# Antibody Fv design against SMYD2

Target, from the N-lysine methyltransferase SMYD2 of Myotis brandtii: MCGHFPQDKAKVKIRKLNDPPKAEAIRDMVRYARNVIEEFRRAKHYKYILDSWGEFTCMSELLEICELSQEKMSSVFEDSNVYMLHMMYQAMGVCLYIQDWEGALRYGQKIIKPYR

Starting Fv: VH: QVQLVQSGAEVKKPGSSVKVSCKASGGIYNLPKLGWVRQAPGQGLEWVGSVWIRVGVPNYARKFQGRVTITADKSSNIAYMELTSLRFEDTAVYYCARTRSYLSSSSRAHPYAVMDVWGQGTTVTVSS VL: QSALTQPPSASGSPGQSVTISCTGTYNDDGYYDYISWYQQHAGKVPKLMIFENSKRPSGVPDRFSGSKSGNTASLTVSGLQAEDEADYYCSSYVTSTYTFVFGGGTKLTVL

In silico complex, binder last:
Amino acid sequence: MCGHFPQDKAKVKIRKLNDPPKAEAIRDMVRYARNVIEEFRRAKHYKYILDSWGEFTCMSELLEICELSQEKMSSVFEDSNVYMLHMMYQAMGVCLYIQDWEGALRYGQKIIKPYR
Amino acid sequence: QVQLVQSGAEVKKPGSSVKVSCKASGGIYNLPKLGWVRQAPGQGLEWVGSVWIRVGVPNYARKFQGRVTITADKSSNIAYMELTSLRFEDTAVYYCARTRSYLSSSSRAHPYAVMDVWGQGTTVTVSS
Amino acid sequence: QSALTQPPSASGSPGQSVTISCTGTYNDDGYYDYISWYQQHAGKVPKLMIFENSKRPSGVPDRFSGSKSGNTASLTVSGLQAEDEADYYCSSYVTSTYTFVFGGGTKLTVL
């Protein structure tokens, strides 16, 4: 029932702020990130057995969730943060599954960038 | 058949905030994605934003970024759209709508989405 | 530029056919590949009439048809009836940003 045509490489931004985020903002974003990871894990586990992440879940919607959550988290976390890397890894996996080789390469390059 | 029911009309002063609720007949957490659309008097439809309900991942139109928050509360099973720093031009009917993805039948299998079930709308009037 | 452009009004007599256009500004991503159409009677909520350029949801009469050629989508209402008098909006889902866009709307008048 779905597929995704991945587009914009510029969506992933390195966070550049002069002021560090406040402790409350960090705590709130950690709570958010943990919830996204848990719910995404459940959706991914059931994507072939259940249609029940609401009335539908497809791989393009999983990729949308990955990219939107990264954008939200990037307001607080740098790309090297463990939560950012986790969602990039998930996005790469979705891209590989749907045979979006360009997207998979793009995320693969982002994941290894902090180690170069 | 899913039905969406919204909270009642609101009259607000400039600079204040409004929070509109949206309930689904089987509970909001049975929906994957919910959109919000507004319509000012005599004007067209304008997308405000959406949220993936269970994961809590929102997306907002650029025009509303920073003033809108779209959420769902698991304990009450209700979705909300909150708009802050209200202006006179925010006077509109605000709709919630179920967002549904489809896979195109073209050779590229291109995804797309529509809003196929709409709430009755909530009139928000901003006046002094 | 992601606006969808519609004429502000259209009209026809009962039994005639009327076509409403929806033209997208081209961009590098082809954001407007798939157009949907919504009907809104005065004082009522919008209703999905056409999706994927030309498909009808269950319950929409076949006198409503859609097509797309290049950057212009069309909604055709044949056998025009008085109850077809409404506002019609085209819409698209922009996959590069995961956003919805609506056209400005067309008021269809049945003469």

The site centres on a target helix carrying E61, E64, I65, E67 and L68. Heavy-chain W52 lies against it, heavy-chain K33 and light-chain Y93 and Y98 engage its glutamates, and CDR-H3 reaches target C2 and F5. Numbering is sequential along each chain, not by an antibody scheme. All structures and mutation effects here are computed predictions, not measurements.

## 1. Heavy-chain R54->F + N59->D + light-chain Y98->I

In CDR-H2, R54 rests on target W53 and N59 on target L68. Y98, in CDR-L3, hydrogen-bonds to target H4 and E67 and lies against E64 and L68. The variant scores far below the starting design and cannot be placed reliably. Isoleucine lacks tyrosine's ring and hydroxyl, a plausible cost, but no mutation is isolated.

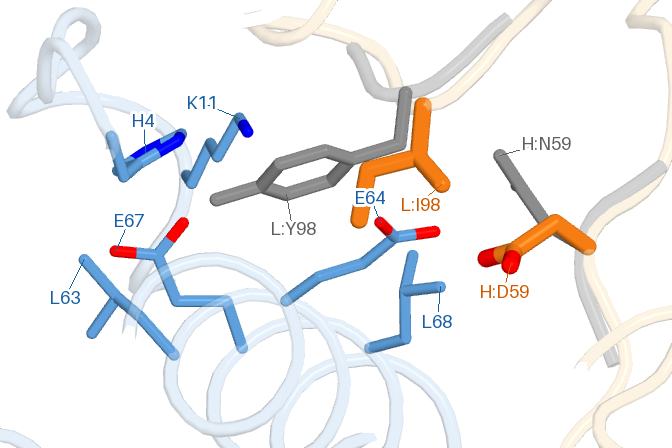
Light-chain Y98->I + heavy-chain N59->D, overlaid on the earlier pose near target H4, E64, E67 and L68, with old side chains gray, new ones orange and target residues blue. Here and below, any dashes link polar atoms that lie close in one sampled model; the text follows the consensus of the predictions, so the two can differ.

## 2. Heavy-chain K33->P

K33, in CDR-H1, forms a salt bridge with target E64. The variant scores level with the starting design, which is retained. Proline only grazes E64, but the pose shifts, bringing heavy-chain V55 against target V36 and heavy-chain K74 into a hydrogen bond with target N35. These gains may offset the lost bridge.

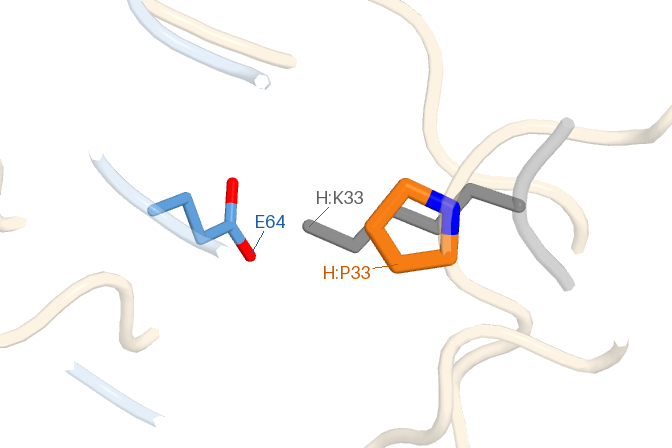
Heavy-chain K33->P beside target E64.

## 3. Heavy-chain K33->Y + light-chain Y93->R + S96->Y

K33 and Y93 both make polar contacts with target E64, while S96 only brushes target Q7 and D8. This is a much poorer predicted binder than the starting design, with no dependable pose. Replacing two partners of E64 while enlarging S96 may disrupt the fit, though the effects cannot be separated.

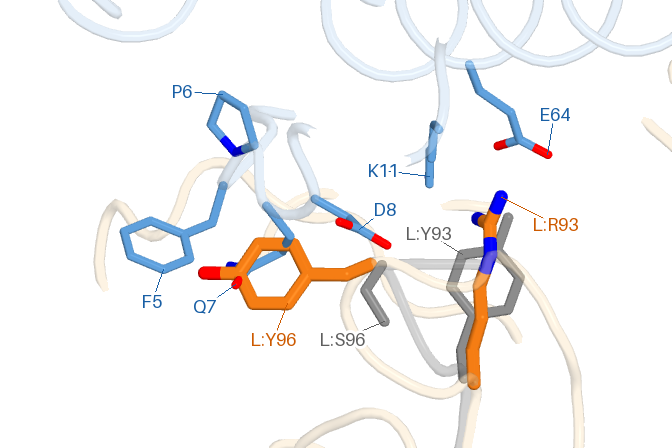
Light-chain S96->Y + Y93->R, overlaid on the earlier pose near target Q7, D8 and E64.

## 4. Heavy-chain H110->V

H110, in CDR-H3, leans on target F5. The mutant scores below the starting design, and its position on the target is uncertain. Valine may be too short to keep that contact, or may alter the loop's shape.

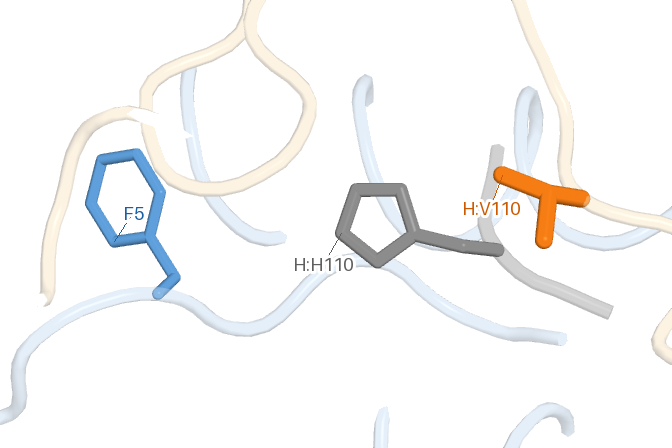
Heavy-chain H110->V near target F5.

## 5. Heavy-chain L103->D

L103, also in CDR-H3, touches target C2. The result is a better predicted binder and becomes the best design so far. In a shifted pose, aspartate sits against target C58 and hydrogen-bonds to S60, while heavy-chain V57 leaves target S69. A short polar side chain seems to suit this spot, where it can accept a hydrogen bond that leucine cannot.

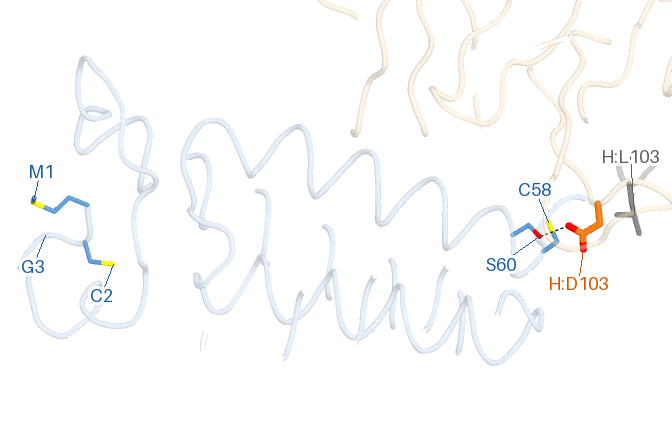
Heavy-chain L103->D with target C2, C58 and S60.

## 6. Heavy-chain R54->V + light-chain Y98->H

R54 rests on target W53, close to the like-charged R42. Y98 covers target E64, E67 and L68 and hydrogen-bonds to E67. The pair scores far below the best design so far.

Valine meets target E39, and histidine keeps the E67 bond but loses L68. As the pose shifts, heavy-chain R108 gains target I98, but heavy-chain W52 loses its bond to target E64, V57 leaves target Y32, and N59 leaves target L68. Thinner packing around L68 may explain the drop, though either mutation could contribute.

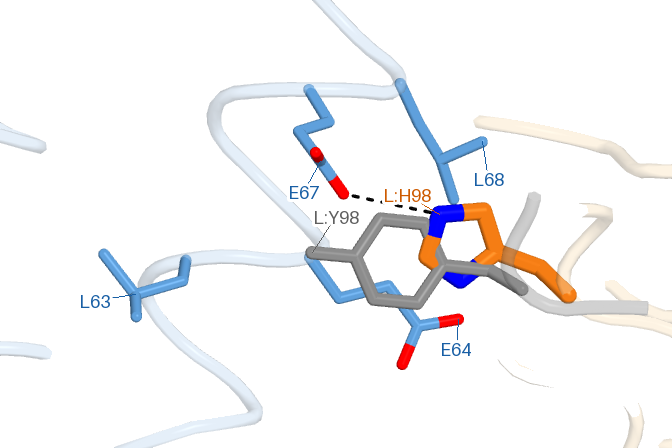
Light-chain Y98->H with target E64, E67 and L68.

## 7. Heavy-chain I53->P

I53, in CDR-H2, has no consistent contact with the target. The mutant scores about the same as the best design so far and is not kept. Proline makes no steady contact either. The pose moves and heavy-chain R54 gains a salt bridge with target E39, with no evident benefit.

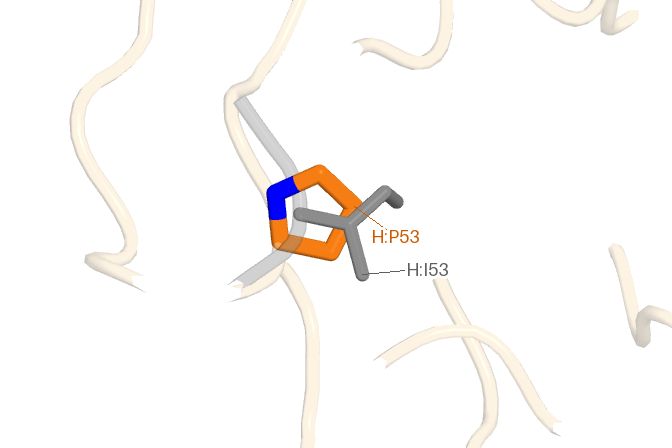
Heavy-chain I53->P, with no target residue close enough to draw.

## 8. Light-chain Y98->R

Y98 spans target E64, E67 and L68, hydrogen-bonding to E67. Arginine here makes a poorer predicted binder than the best design so far. It forms a salt bridge with E67 and still touches E64, but gives up L68. Heavy-chain R100 loses a salt bridge with target E55, while heavy-chain R54, V55 and S101 gain polar contacts. Complementary charge apparently cannot replace the broad packing of the ring.

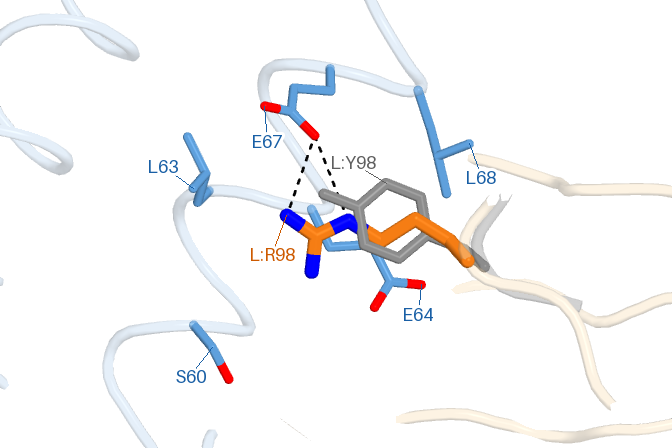
Light-chain Y98->R with target E64, E67 and L68.

## 9. Heavy-chain W52->F + H110->K

W52 lies across target E61, E64 and I65 and hydrogen-bonds to E64. H110 no longer has a steady target contact. Together the mutations score above the best design so far, and both are carried forward.

Phenylalanine gives up the hydrogen bond but keeps the packing and adds target L68, while lysine has no steady partner. The smaller ring may fit the helix better, although an indirect contribution from lysine remains possible.

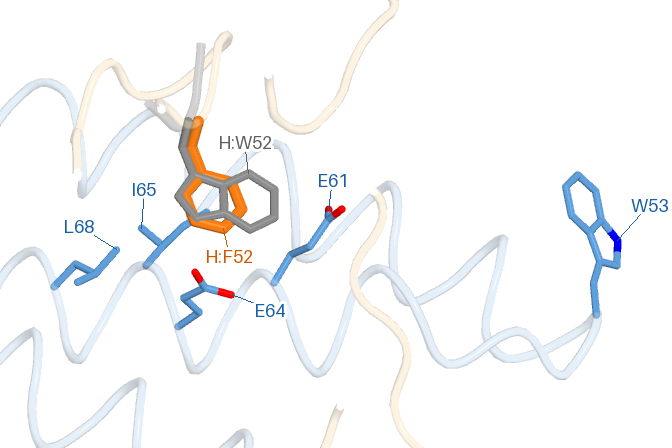
Heavy-chain W52->F with target E61, E64, I65 and L68.

## 10. Light-chain Y98->E

Y98 still lies along target E64, E67 and L68, with its hydrogen bond to E67. This variant scores below the best design so far. Glutamate touches E64 and L68, but loses the bond and puts negative charge beside both E64 and E67. Repulsion probably compounds the loss of the ring, despite heavy-chain V57 regaining target S69.

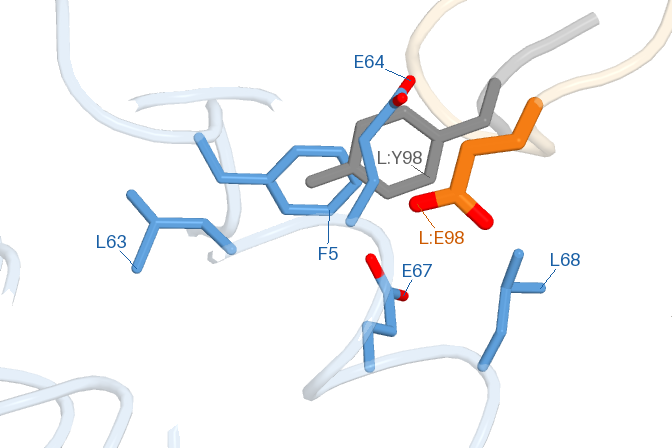
Light-chain Y98->E with target E64, E67 and L68.

## 11. Heavy-chain D103->F

In the current pose, D103 makes only glancing contact with target S60. The mutant is a poorer predicted binder, so aspartate stays. Phenylalanine settles against target F56 and T57, yet that packing does not help. As with leucine, a bulky nonpolar group seems less suitable here, although the contacts alone do not explain why.

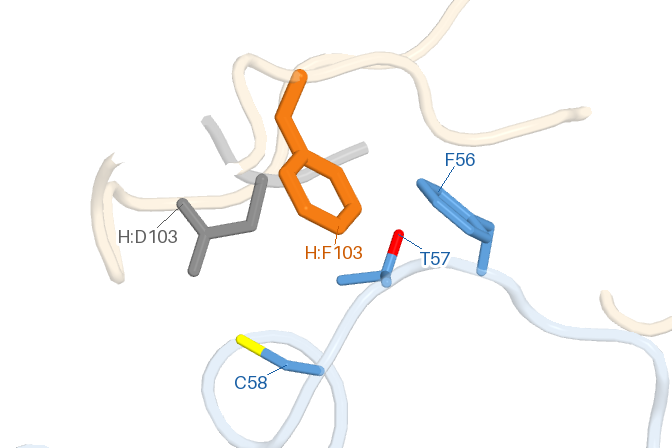
Heavy-chain D103->F near target F56, T57 and C58, with the old binder overlaid on the new pose.

## 12. Heavy-chain R100->E + P111->Y + light-chain G30->E

P111, in CDR-H3, sits against target S60. Neither R100 nor G30, in CDR-L1, now contacts the target consistently. The combination scores far above the best design so far and replaces it.

Tyrosine lies against target C58 and S60 and hydrogen-bonds to E64, while neither new glutamate finds a steady partner. The pose shifts: heavy-chain R108 forms a salt bridge with target D51, heavy-chain S101 and V57 gain target C58 and S69 respectively, and heavy-chain F52 leaves target L68. Tyrosine's reach offers a plausible explanation, but the credit belongs to the set.

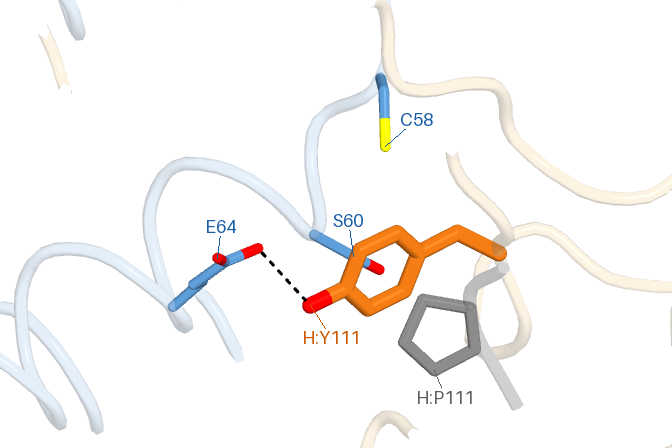
Heavy-chain P111->Y with target C58, S60 and E64.

## 13. Heavy-chain R54->W

R54 now only skims target N35 and E39. Tryptophan scores on a par with the best design so far and is not adopted. It makes a backbone hydrogen bond with N35, which does not require this particular side chain. The position appears peripheral in this pose.

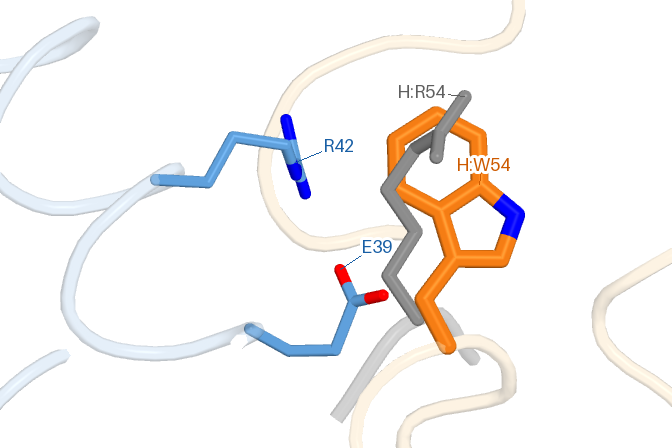
Heavy-chain R54->W near target E39 and R42.

## 14. Heavy-chain N59->A + R108->W + Y111->F

N59 touches target L68. R108 forms a salt bridge with target D51, makes a backbone hydrogen bond with S60 and rests on I98. Y111 lies against target C58 and S60 and bonds to E64. The variant is a far poorer predicted binder than the best design so far.

The Fv moves to another surface: tryptophan meets target R41, V82, Y83 and H86, phenylalanine meets I37, E38 and R41, and alanine grazes R42. Removing the charge and hydroxyl that engage D51 and E64 may unseat CDR-H3, but no single mutation can be blamed.

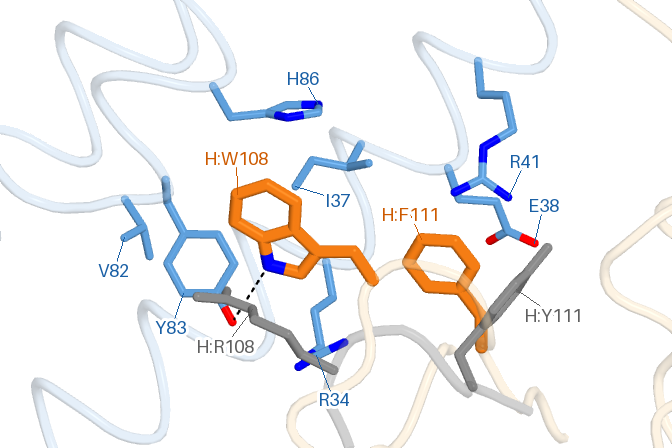
Heavy-chain R108->W + Y111->F near target I37, E38, R41, V82, Y83 and H86, with the old binder overlaid on the new pose.

## The final design and what the target favors

The best design overall comes from trial 12 and carries heavy-chain W52->F + R100->E + L103->D + H110->K + P111->Y + light-chain G30->E. It scores far above the start, with a confidently predicted interface.

Final Fv: VH: QVQLVQSGAEVKKPGSSVKVSCKASGGIYNLPKLGWVRQAPGQGLEWVGSVFIRVGVPNYARKFQGRVTITADKSSNIAYMELTSLRFEDTAVYYCARTESYDSSSSRAKYYAVMDVWGQGTTVTVSS VL: QSALTQPPSASGSPGQSVTISCTGTYNDDEYYDYISWYQQHAGKVPKLMIFENSKRPSGVPDRFSGSKSGNTASLTVSGLQAEDEADYYCSSYVTSTYTFVFGGGTKLTVL

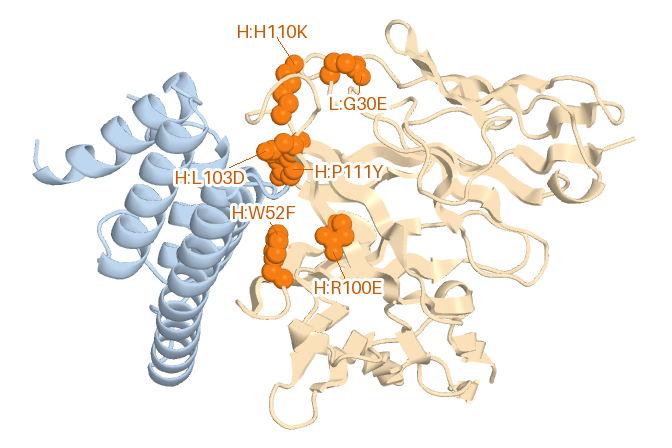
The final complex, with the target pale blue, the binder pale orange and side chains that differ from the start as orange spheres.

The predictions favor aromatic side chains along the target helix from E61 to L68. Light-chain Y98 has the firmest support, combining packing on target L68 with a hydrogen bond to E67. Heavy-chain F52 covers target E61, E64 and I65, with heavy-chain V55, V57 and N59 extending the packing. Target E64 is the polar hub, met by heavy-chain Y111 and K33 and light-chain Y93, although the K33 bridge appears dispensable in the starting design.

In CDR-H3, the predictions favor a small polar residue such as aspartate at heavy-chain 103. The best pose also uses heavy-chain S101 at target C58 and E61, and a long cation, heavy-chain R108, at target D51. The roles of R108 and Y111 rest on contacts and combined mutations only.

Heavy-chain 53 and 54 tolerate the single substitutions tried, without gain. The predictions argue against replacing light-chain Y98 with either charge, placing a bulky hydrophobe at heavy-chain 103, or stripping the polar groups from heavy-chain 59, 108 and 111 together.